User: The target is a DUF2642 domain-containing protein from Runella.

Target sequence: MGKRLIRVFQAQLSARTSELLNREINVVLKSDQTFFGRCLKIENQLLFLEDQRMHLHTLAFTQIDTVVYDQSATF

Starting antibody Fv, with heavy (HC) and light (LC) chains each numbered sequentially: VH: QVQLVQSGAEVKKPGASVKVSCKAFGYTLIFHTMHWVRQAPGQGLEWVGWINTYRGKTRYAQKFQGRVTMTRDTSISTAYMELSRLRSDDTAVYYCAREDTGGDGYPLDYWGQGTMVTVSS VL: DIQMTQSPSSVSASVGDRVTIACQASQSISNSLNWYQQRPGKAPQLLIYKASTLQSGVPSRFSGSGSGTDFTLTINSLQPEDFATYYCQQDSSDPYTFGGGTKLEIK

Co-folded model of the target and the binder:
């Protein structure tokens, strides 16, 4: 029952990369576009995402407003 | 300046295999899925498949399943398509094409110059 | 697989003319439709994606419209460099499929 949405704002991205890597995340852009997928890599102010169709997206930190993910219960 | 440069034309006999290379310039290979598309002489475009260049996962059109293998070598920014058990109807120009990551759809924004593969007895 | 049907297969037109090219999908693809231009002896080039969005650097005389199953590419005021073959292509699902092409010729 303990679902929790975690928000990582643009300014926090560089400091919080380890919690995002290999996690399914929602990336909300400043344009209000959203992307859902697995965070594969964060490098050089770029967030690298693989969507559910296994297609690749590269999203610049400057475009990102917020990253949101659902904190899962640990097994 | 994004550019895809393919290996040169090949002439093969039926039953042989061909491996076409596609070297990427001006971007990092693992950030964009690579597609392969062919065009027989005087005909339209036919999708062969794609490779997720980060993890190496592939998807092929049904008619090529079992005969095509797509790979990449990230250390030299190069994607490959190998087609085996060639037949005369595999004669075509083979293109590599980069998938756009700009967020809207999955268009093929840059194409290689094409590699003519001729299969003749 | 989603089949893409283009019409006409060829069209003759003059510089300055307006031309429309139709593309029909065998099932709804929403707006997951791209258009490519191929000049003789050259690789295809992306013109339009998501049915109506112009690729960077593409002249504004090109436009795309439609959704669902029926799509149109329009070229206003044809220029000499526009005489080429045009392909539609869906990216809604694998396998990606192309229309048969429309050859635009000078007359």
């Amino acid at each position: 029952m303990g679902k929790r949405l975690i928000r990582v704002f643009q300014a926090q991205l560089s400091a919080r990369t380890s919690e995002l890597l290999n996690r399914e995340i929602n990336v909300v852009l400043k344009s209000d576009q959203t992307f859902f997928g697995r965070c594969l890599k964060i490098e050089n102010q770029l967030l690298f995402l693989e969507d559910q169709r296994m297609h690749l997206h590269t999203l610049a930190f400057t475009q990102i407003d917020t990253v949101v993910y659902d904190q899962s219960a640990t097994f | 300046q994004v550019q895809l440069v393919q290996s040169g034309a090949e002439v093969k006999k039926p039953g042989a295999s061909v491996k076409v290379s596609c070297k990427a310039f001006g971007y990092t290979l693992i950030f964009h899925t690579m597609h392969w598309v062919r065009q027989a002489p005087g005909q339209g475009l036919e999708w062969v498949g794609w490779i997720n260049t980060y993890r190496g996962k592939t998807r092929y059109a049904q008619k090529f399943q079992g005969r095509v293998t797509m790979t990449r070598d990230t250390s030299i920014s190069t994607a490959y398509m190998e087609l085996s058990r060639l037949r005369s109807d595999d004669t075509a120009v083979y293109y590599c094409a980069r998938e756009d990551t700009g967020g809207d759809g999955y268009p093929l924004d840059y194409w290689g110059q094409g590699t003519m593969v001729t299969v003749s007895s | 697989d989603i089949q893409m049907t283009q019409s006409p297969s060829s069209v003759s037109a003059s510089v300055g003319d307006r031309v429309t090219i139709a593309c029909q999908a065998s099932q709804s693809i929403s707006n997951s439709l791209n258009w490519y231009q191929q000049r003789p002896g050259k690789a295809p080039q992306l013109l339009i994606y998501k049915a109506s969005t112009l690729q960077s650097g593409v002249p504004s005389r090109f436009s795309g419209s439609g959704s669902g199953t029926d799509f149109t590419l329009t070229i206003n005021s044809l220029q000499p460099e526009d005489f080429a073959t045009y392909y539609c292509q869906q990216d809604s699902s694998d396998p990606y499929t192309f229309g048969g092409g429309t050859k635009l010729e000078i007359k």

Reply: Every structure and outcome here comes from comparing computer predictions of the interface, not from measurement.

User: In round 1, tell me whether HC F31→E leaves predicted binding better or worse than the start.

Reply: Neither; it looks about equal. In CDR-H1, HC F31 rests against target F48. Glutamate keeps that contact and forms a salt bridge with target K41, but also sits near the negative target E43. Attraction and repulsion may cancel. The start remains the current lead.

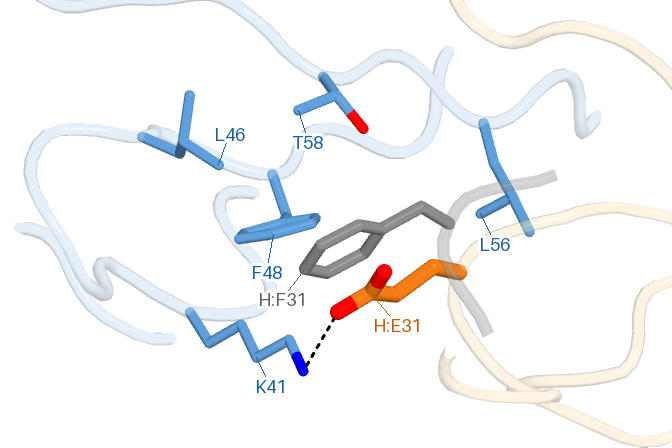
HC F31→E, with the old side chain gray, the new one orange and target residues, including K41 and F48, blue. These views use one predicted model apiece and draw its polar contacts as dashes; a bond that most other predictions lack is treated as absent in the text.

User: Does HC E99→Y enhance predicted binding?

Reply: No, it reduces it. HC E99, in CDR-H3, lies against target H55 and hydrogen-bonds to it. The tyrosine variant cannot be placed reliably, so crowding by the larger ring is only a guess.

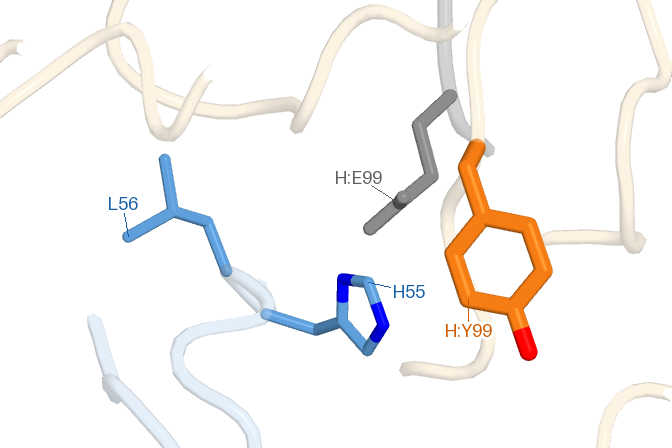
HC E99→Y beside target H55 and L56.

User: Any predicted binding penalty from HC E99→H?

Reply: None, and no bonus either. Histidine still touches target H55 but loses the hydrogen bond. Elsewhere, HC T33 gains a hydrogen bond to the target L56 backbone, and LC Y96 engages target R53 while LC D94 loses its salt bridge to it. These changes plausibly balance, and the current lead stays.

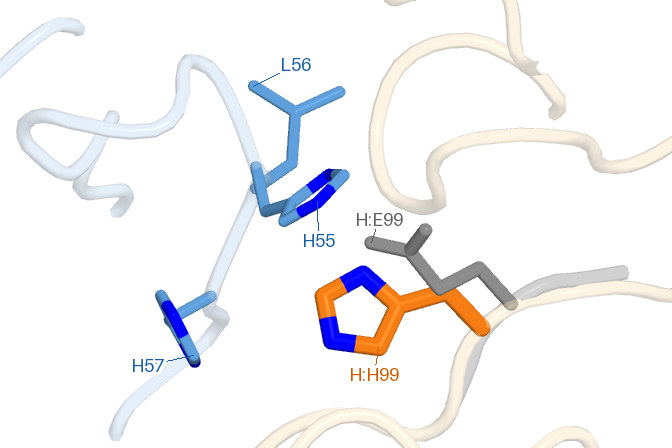
HC E99→H with target H55, L56 and H57.

User: Is LC S92→T predicted to bind better or worse than the current lead?

Reply: About the same. This CDR-L3 residue hydrogen-bonds to target R53 through its backbone, which threonine does too. The salt bridge from LC D94 to target R53 disappears at no apparent cost.

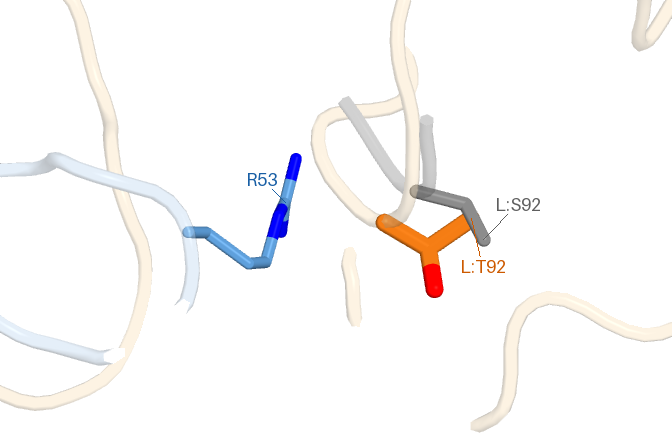
LC S92→T next to target R53.

User: Does HC Y54→L + HC E99→Q enhance modelled binding?

Reply: No, it reduces it. In the current lead, HC Y54 in CDR-H2 covers target L40 and L56, while HC E99 bonds to target H55. The variant has no dependable modelled arrangement, and neither swap is tried alone, so the loss cannot be assigned to either.

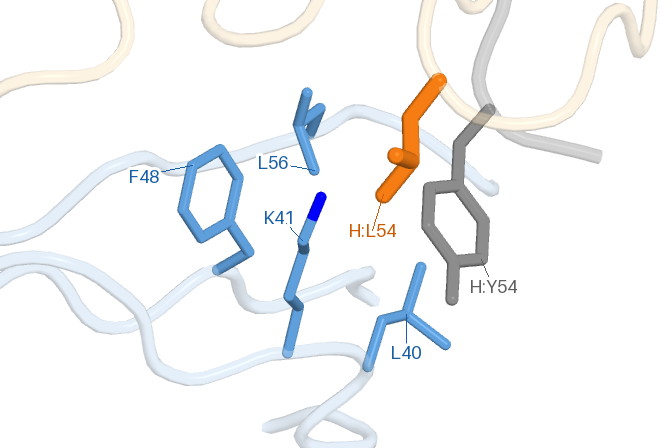
HC Y54→L among target L40, K41, F48 and L56.

User: Does LC D94→Y carry a predicted binding penalty?

Reply: No, nor a bonus. This CDR-L3 position trades its salt bridge with target R53 for a hydrogen bond to target H55, and LC Y96 gains hydrogen bonds to both. One set of polar contacts seems to stand in for another.

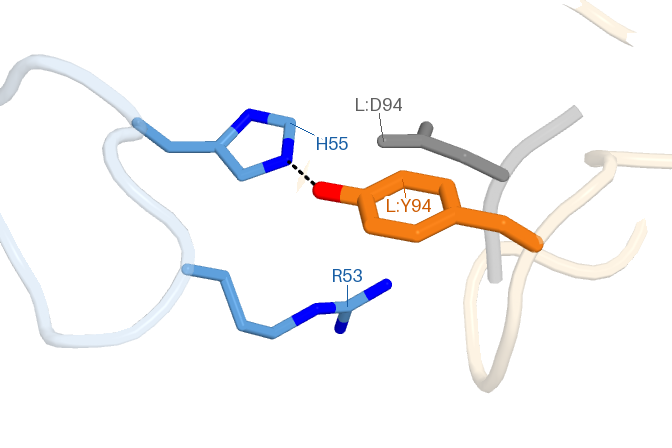
LC D94→Y near target R53 and H55.

User: Tell me whether HC F31→Y makes computed binding better or worse.

Reply: Neither. Tyrosine leans on target F48 just as phenylalanine does, and its added hydroxyl finds no partner on the target. The start is still the current lead.

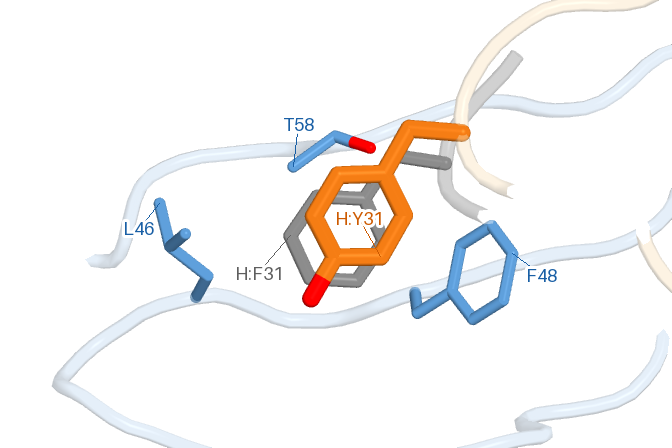
HC F31→Y with target L46, F48 and T58.

User: In round 8, does HC Y54→F + HC D104→G enhance predicted binding?

Reply: Yes, and the pair becomes the current lead. HC F54 keeps target L40 and L56 and also reaches target K41. HC position 104, in CDR-H3, only grazes target Q33 before and after. HC T33 gains a hydrogen bond to the target L56 backbone, HC T101 exchanges its packing against target L56 for a hydrogen bond to target H57, and the LC D94 salt bridge goes.

Dropping the hydroxyl may suit the greasy leucine patch, and glycine may let the loop settle differently, but neither swap can be credited alone.

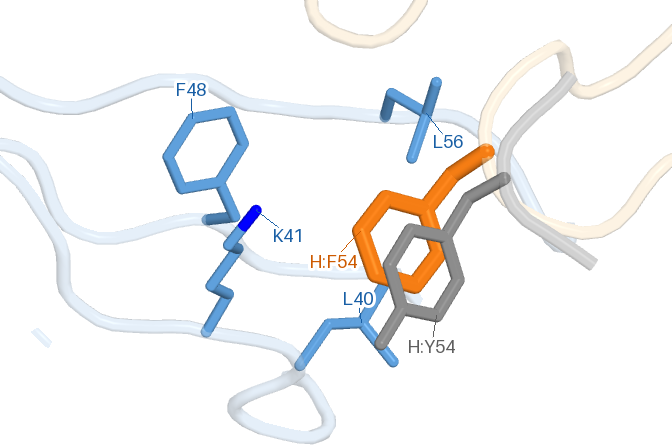
HC Y54→F among target L40, K41, F48 and L56.

User: Any computed binding penalty from HC K57→I?

Reply: None; it's a bonus, and the swap joins the current lead. Both side chains sit against target M54 from CDR-H2. Since the partner is unchanged, the likely explanation is that nonpolar isoleucine suits methionine better than charged lysine does.

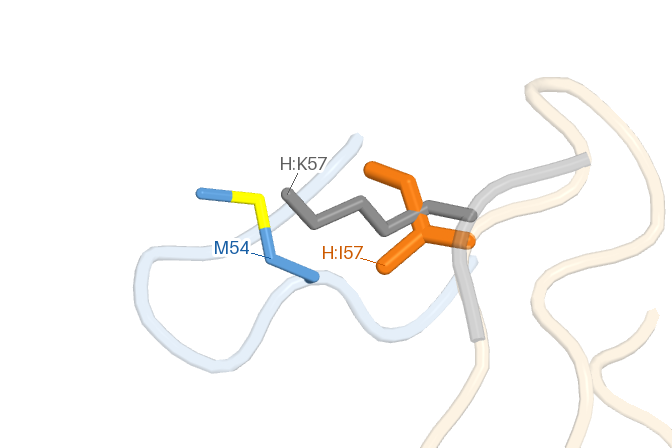
HC K57→I beside target M54.

User: Does HC F31→H + HC Y106→S leave predicted binding better or worse?

Reply: Far worse. In the current lead, HC F31 touches target L46, F48 and T58, with a backbone hydrogen bond to T58; histidine keeps all but L46. HC Y106, in CDR-H3, hydrogen-bonds to target D51 and lies against target R53 and H55, whereas serine merely brushes target H55 and H57. HC N52 and HC T101 also lose contacts with target L56, though LC D94 gains a hydrogen bond to target H55.

Losing the tyrosine looks like the larger disruption, but this round cannot separate the swaps.

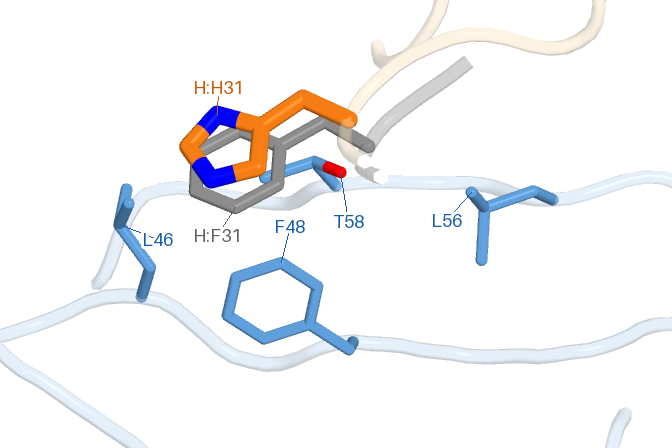
HC F31→H with target L46, F48, L56 and T58.

User: Does HC F54→W enhance modelled binding?

Reply: No, it is essentially unaltered. Tryptophan covers the same target L40, K41 and L56, while HC F31 slips off target L46. The larger ring fits but finds nothing new, so phenylalanine stays.

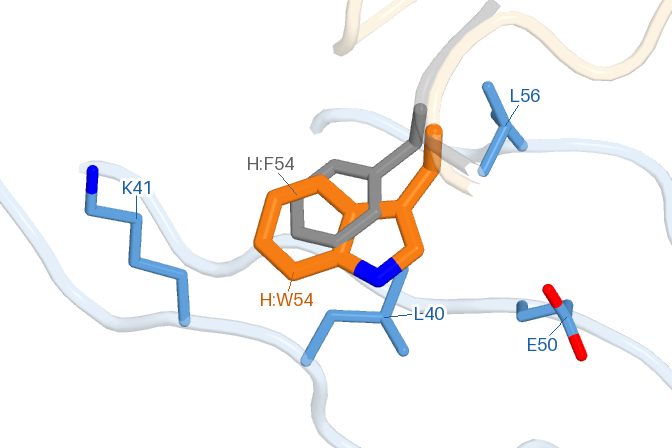
HC F54→W among target L40, K41, E50 and L56.

User: Any predicted penalty from HC F31→E, this time on the current lead?

Reply: None; it's a bonus, and it is carried forward. Glutamate gives up target L46 but keeps target F48 and T58, including the backbone hydrogen bond. The salt bridge to target K41 from round 1 does not appear, and the contacts don't explain the gain. The same swap is neutral on the starting design, so its value seems to depend on the surrounding residues.

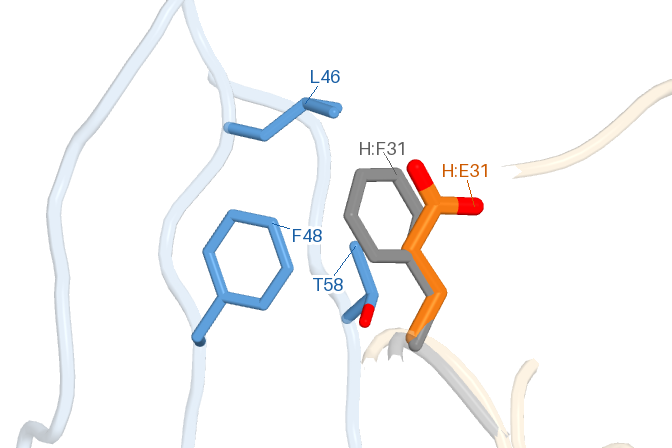
HC F31→E with target L46, F48 and T58.

User: Tell me whether HC Y106→T leaves expected binding better or worse.

Reply: Far worse. Threonine loses the hydrogen bond to target D51 and the packing against target R53, and scarcely reaches target H55. New contacts from HC W50 to target M54 and from LC D94 to target R53 do not compensate. This swap isolates the position, and suggests that a short hydroxyl side chain cannot replace tyrosine's reach and flat surface.

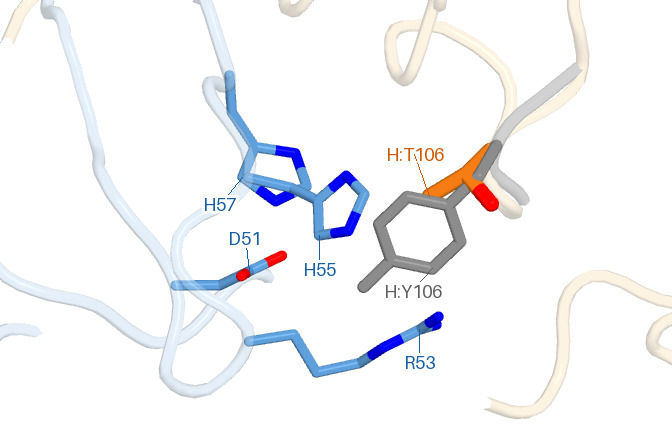
HC Y106→T near target D51, R53, H55 and H57.

User: Does HC W50→Y enhance predicted binding?

Reply: No, it reduces it. In the current lead, HC W50 in CDR-H2 both presses against target H55 and hydrogen-bonds to it. Tyrosine keeps the packing but bonds to the target R53 backbone instead, and the LC D94 salt bridge returns. Tryptophan's broader ring and its bond to the histidine are probably worth more.

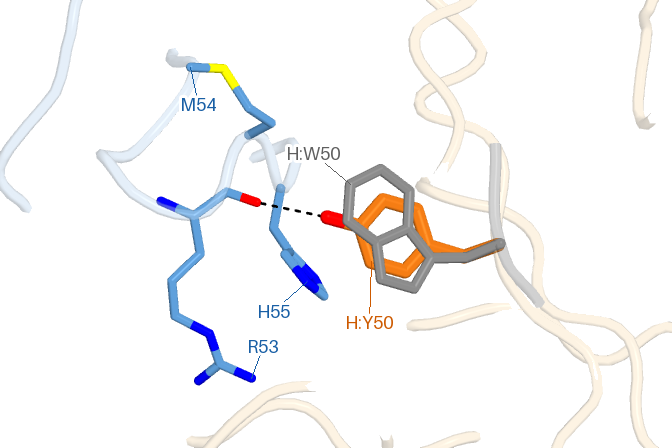
HC W50→Y beside target R53, M54 and H55.

User: Any modelled binding penalty from LC Y96→V?

Reply: None, and no bonus either. LC Y96, in CDR-L3, hydrogen-bonds to target R53, while valine makes no consistent contact. That bond appears dispensable, perhaps because other residues still hold the arginine. The current lead keeps its tyrosine.

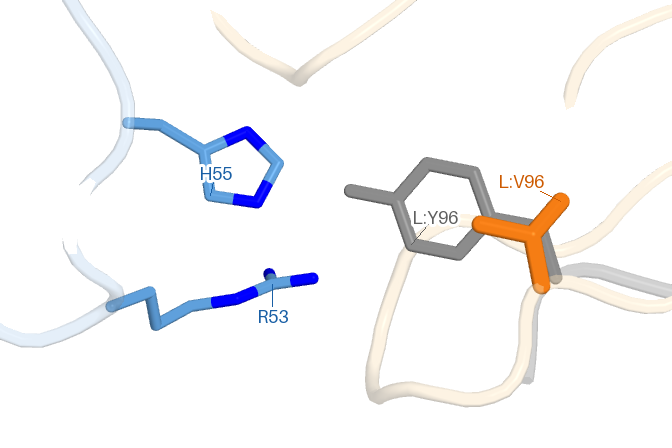
LC Y96→V near target R53 and H55.

User: Is predicted binding better or worse with LC S92→Y?

Reply: Neither, so the swap is not kept. The backbone hydrogen bond to target R53 persists, and HC W50 picks up contact with target M54. As with threonine in round 4, the side chain seems to matter little where the backbone makes the bond.

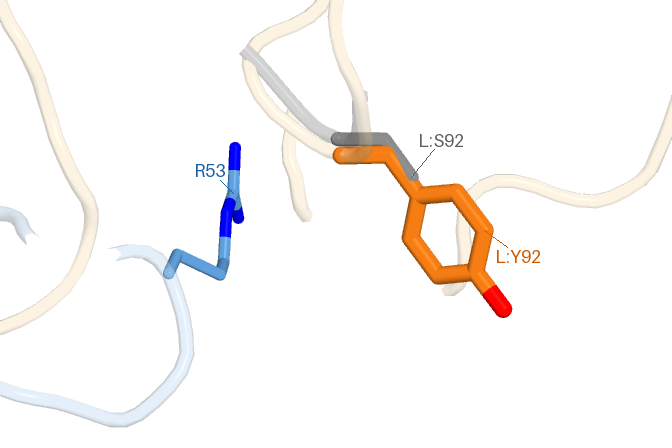
LC S92→Y next to target R53.

User: Which design comes out best overall?

Reply: The one from round 12, carrying HC F31→E + HC Y54→F + HC K57→I + HC D104→G with an unchanged light chain. It is predicted to bind far better than the start, and its interface is modelled with confidence.

Its sequence: VH: QVQLVQSGAEVKKPGASVKVSCKAFGYTLIEHTMHWVRQAPGQGLEWVGWINTFRGITRYAQKFQGRVTMTRDTSISTAYMELSRLRSDDTAVYYCAREDTGGGGYPLDYWGQGTMVTVSS VL: DIQMTQSPSSVSASVGDRVTIACQASQSISNSLNWYQQRPGKAPQLLIYKASTLQSGVPSRFSGSGSGTDFTLTINSLQPEDFATYYCQQDSSDPYTFGGGTKLEIK

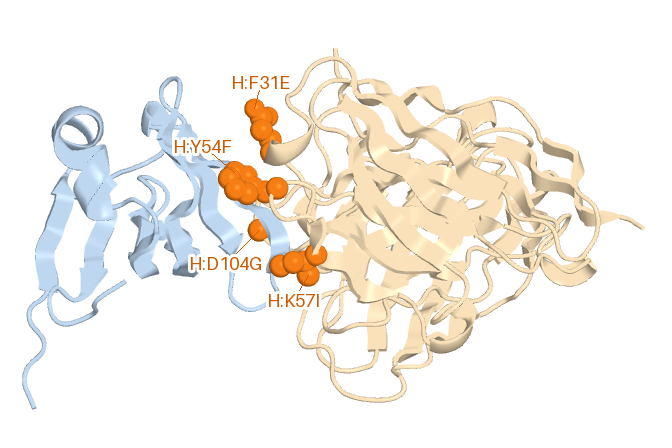
The whole final complex, with the target pale blue, the binder pale orange and side chains that differ from the start as orange spheres.

User: What does this target want from a binder?

Reply: The predictions favor large aromatics around target H55: tyrosine at HC 106, which also reaches target D51 and R53, and tryptophan at HC 50. Beside them, HC 99 accepts glutamate or histidine. They also favor nonpolar cover for the target's hydrophobic side chains, with isoleucine at HC 57 against M54, and phenylalanine or tryptophan at HC 54 over L40 and L56, alongside glycine at HC 104. With those in place, glutamate is preferred to phenylalanine at HC 31, against target F48 and T58.

Polar contacts complete the modelled interface, though these positions are never varied: HC N52 and HC R55 hold target E50, HC T33 and HC T101 bond to the target L56 backbone, and the LC D91 backbone bonds to target R53. LC 92, 94 and 96 tolerate the swaps tried without benefiting from them.

The predictions argue against a small residue at HC 106, tyrosine at HC 50 or HC 99, and leucine at HC 54 combined with glutamine at HC 99. They give little reason to protect the salt bridge from LC D94 to target R53, which the best design does without.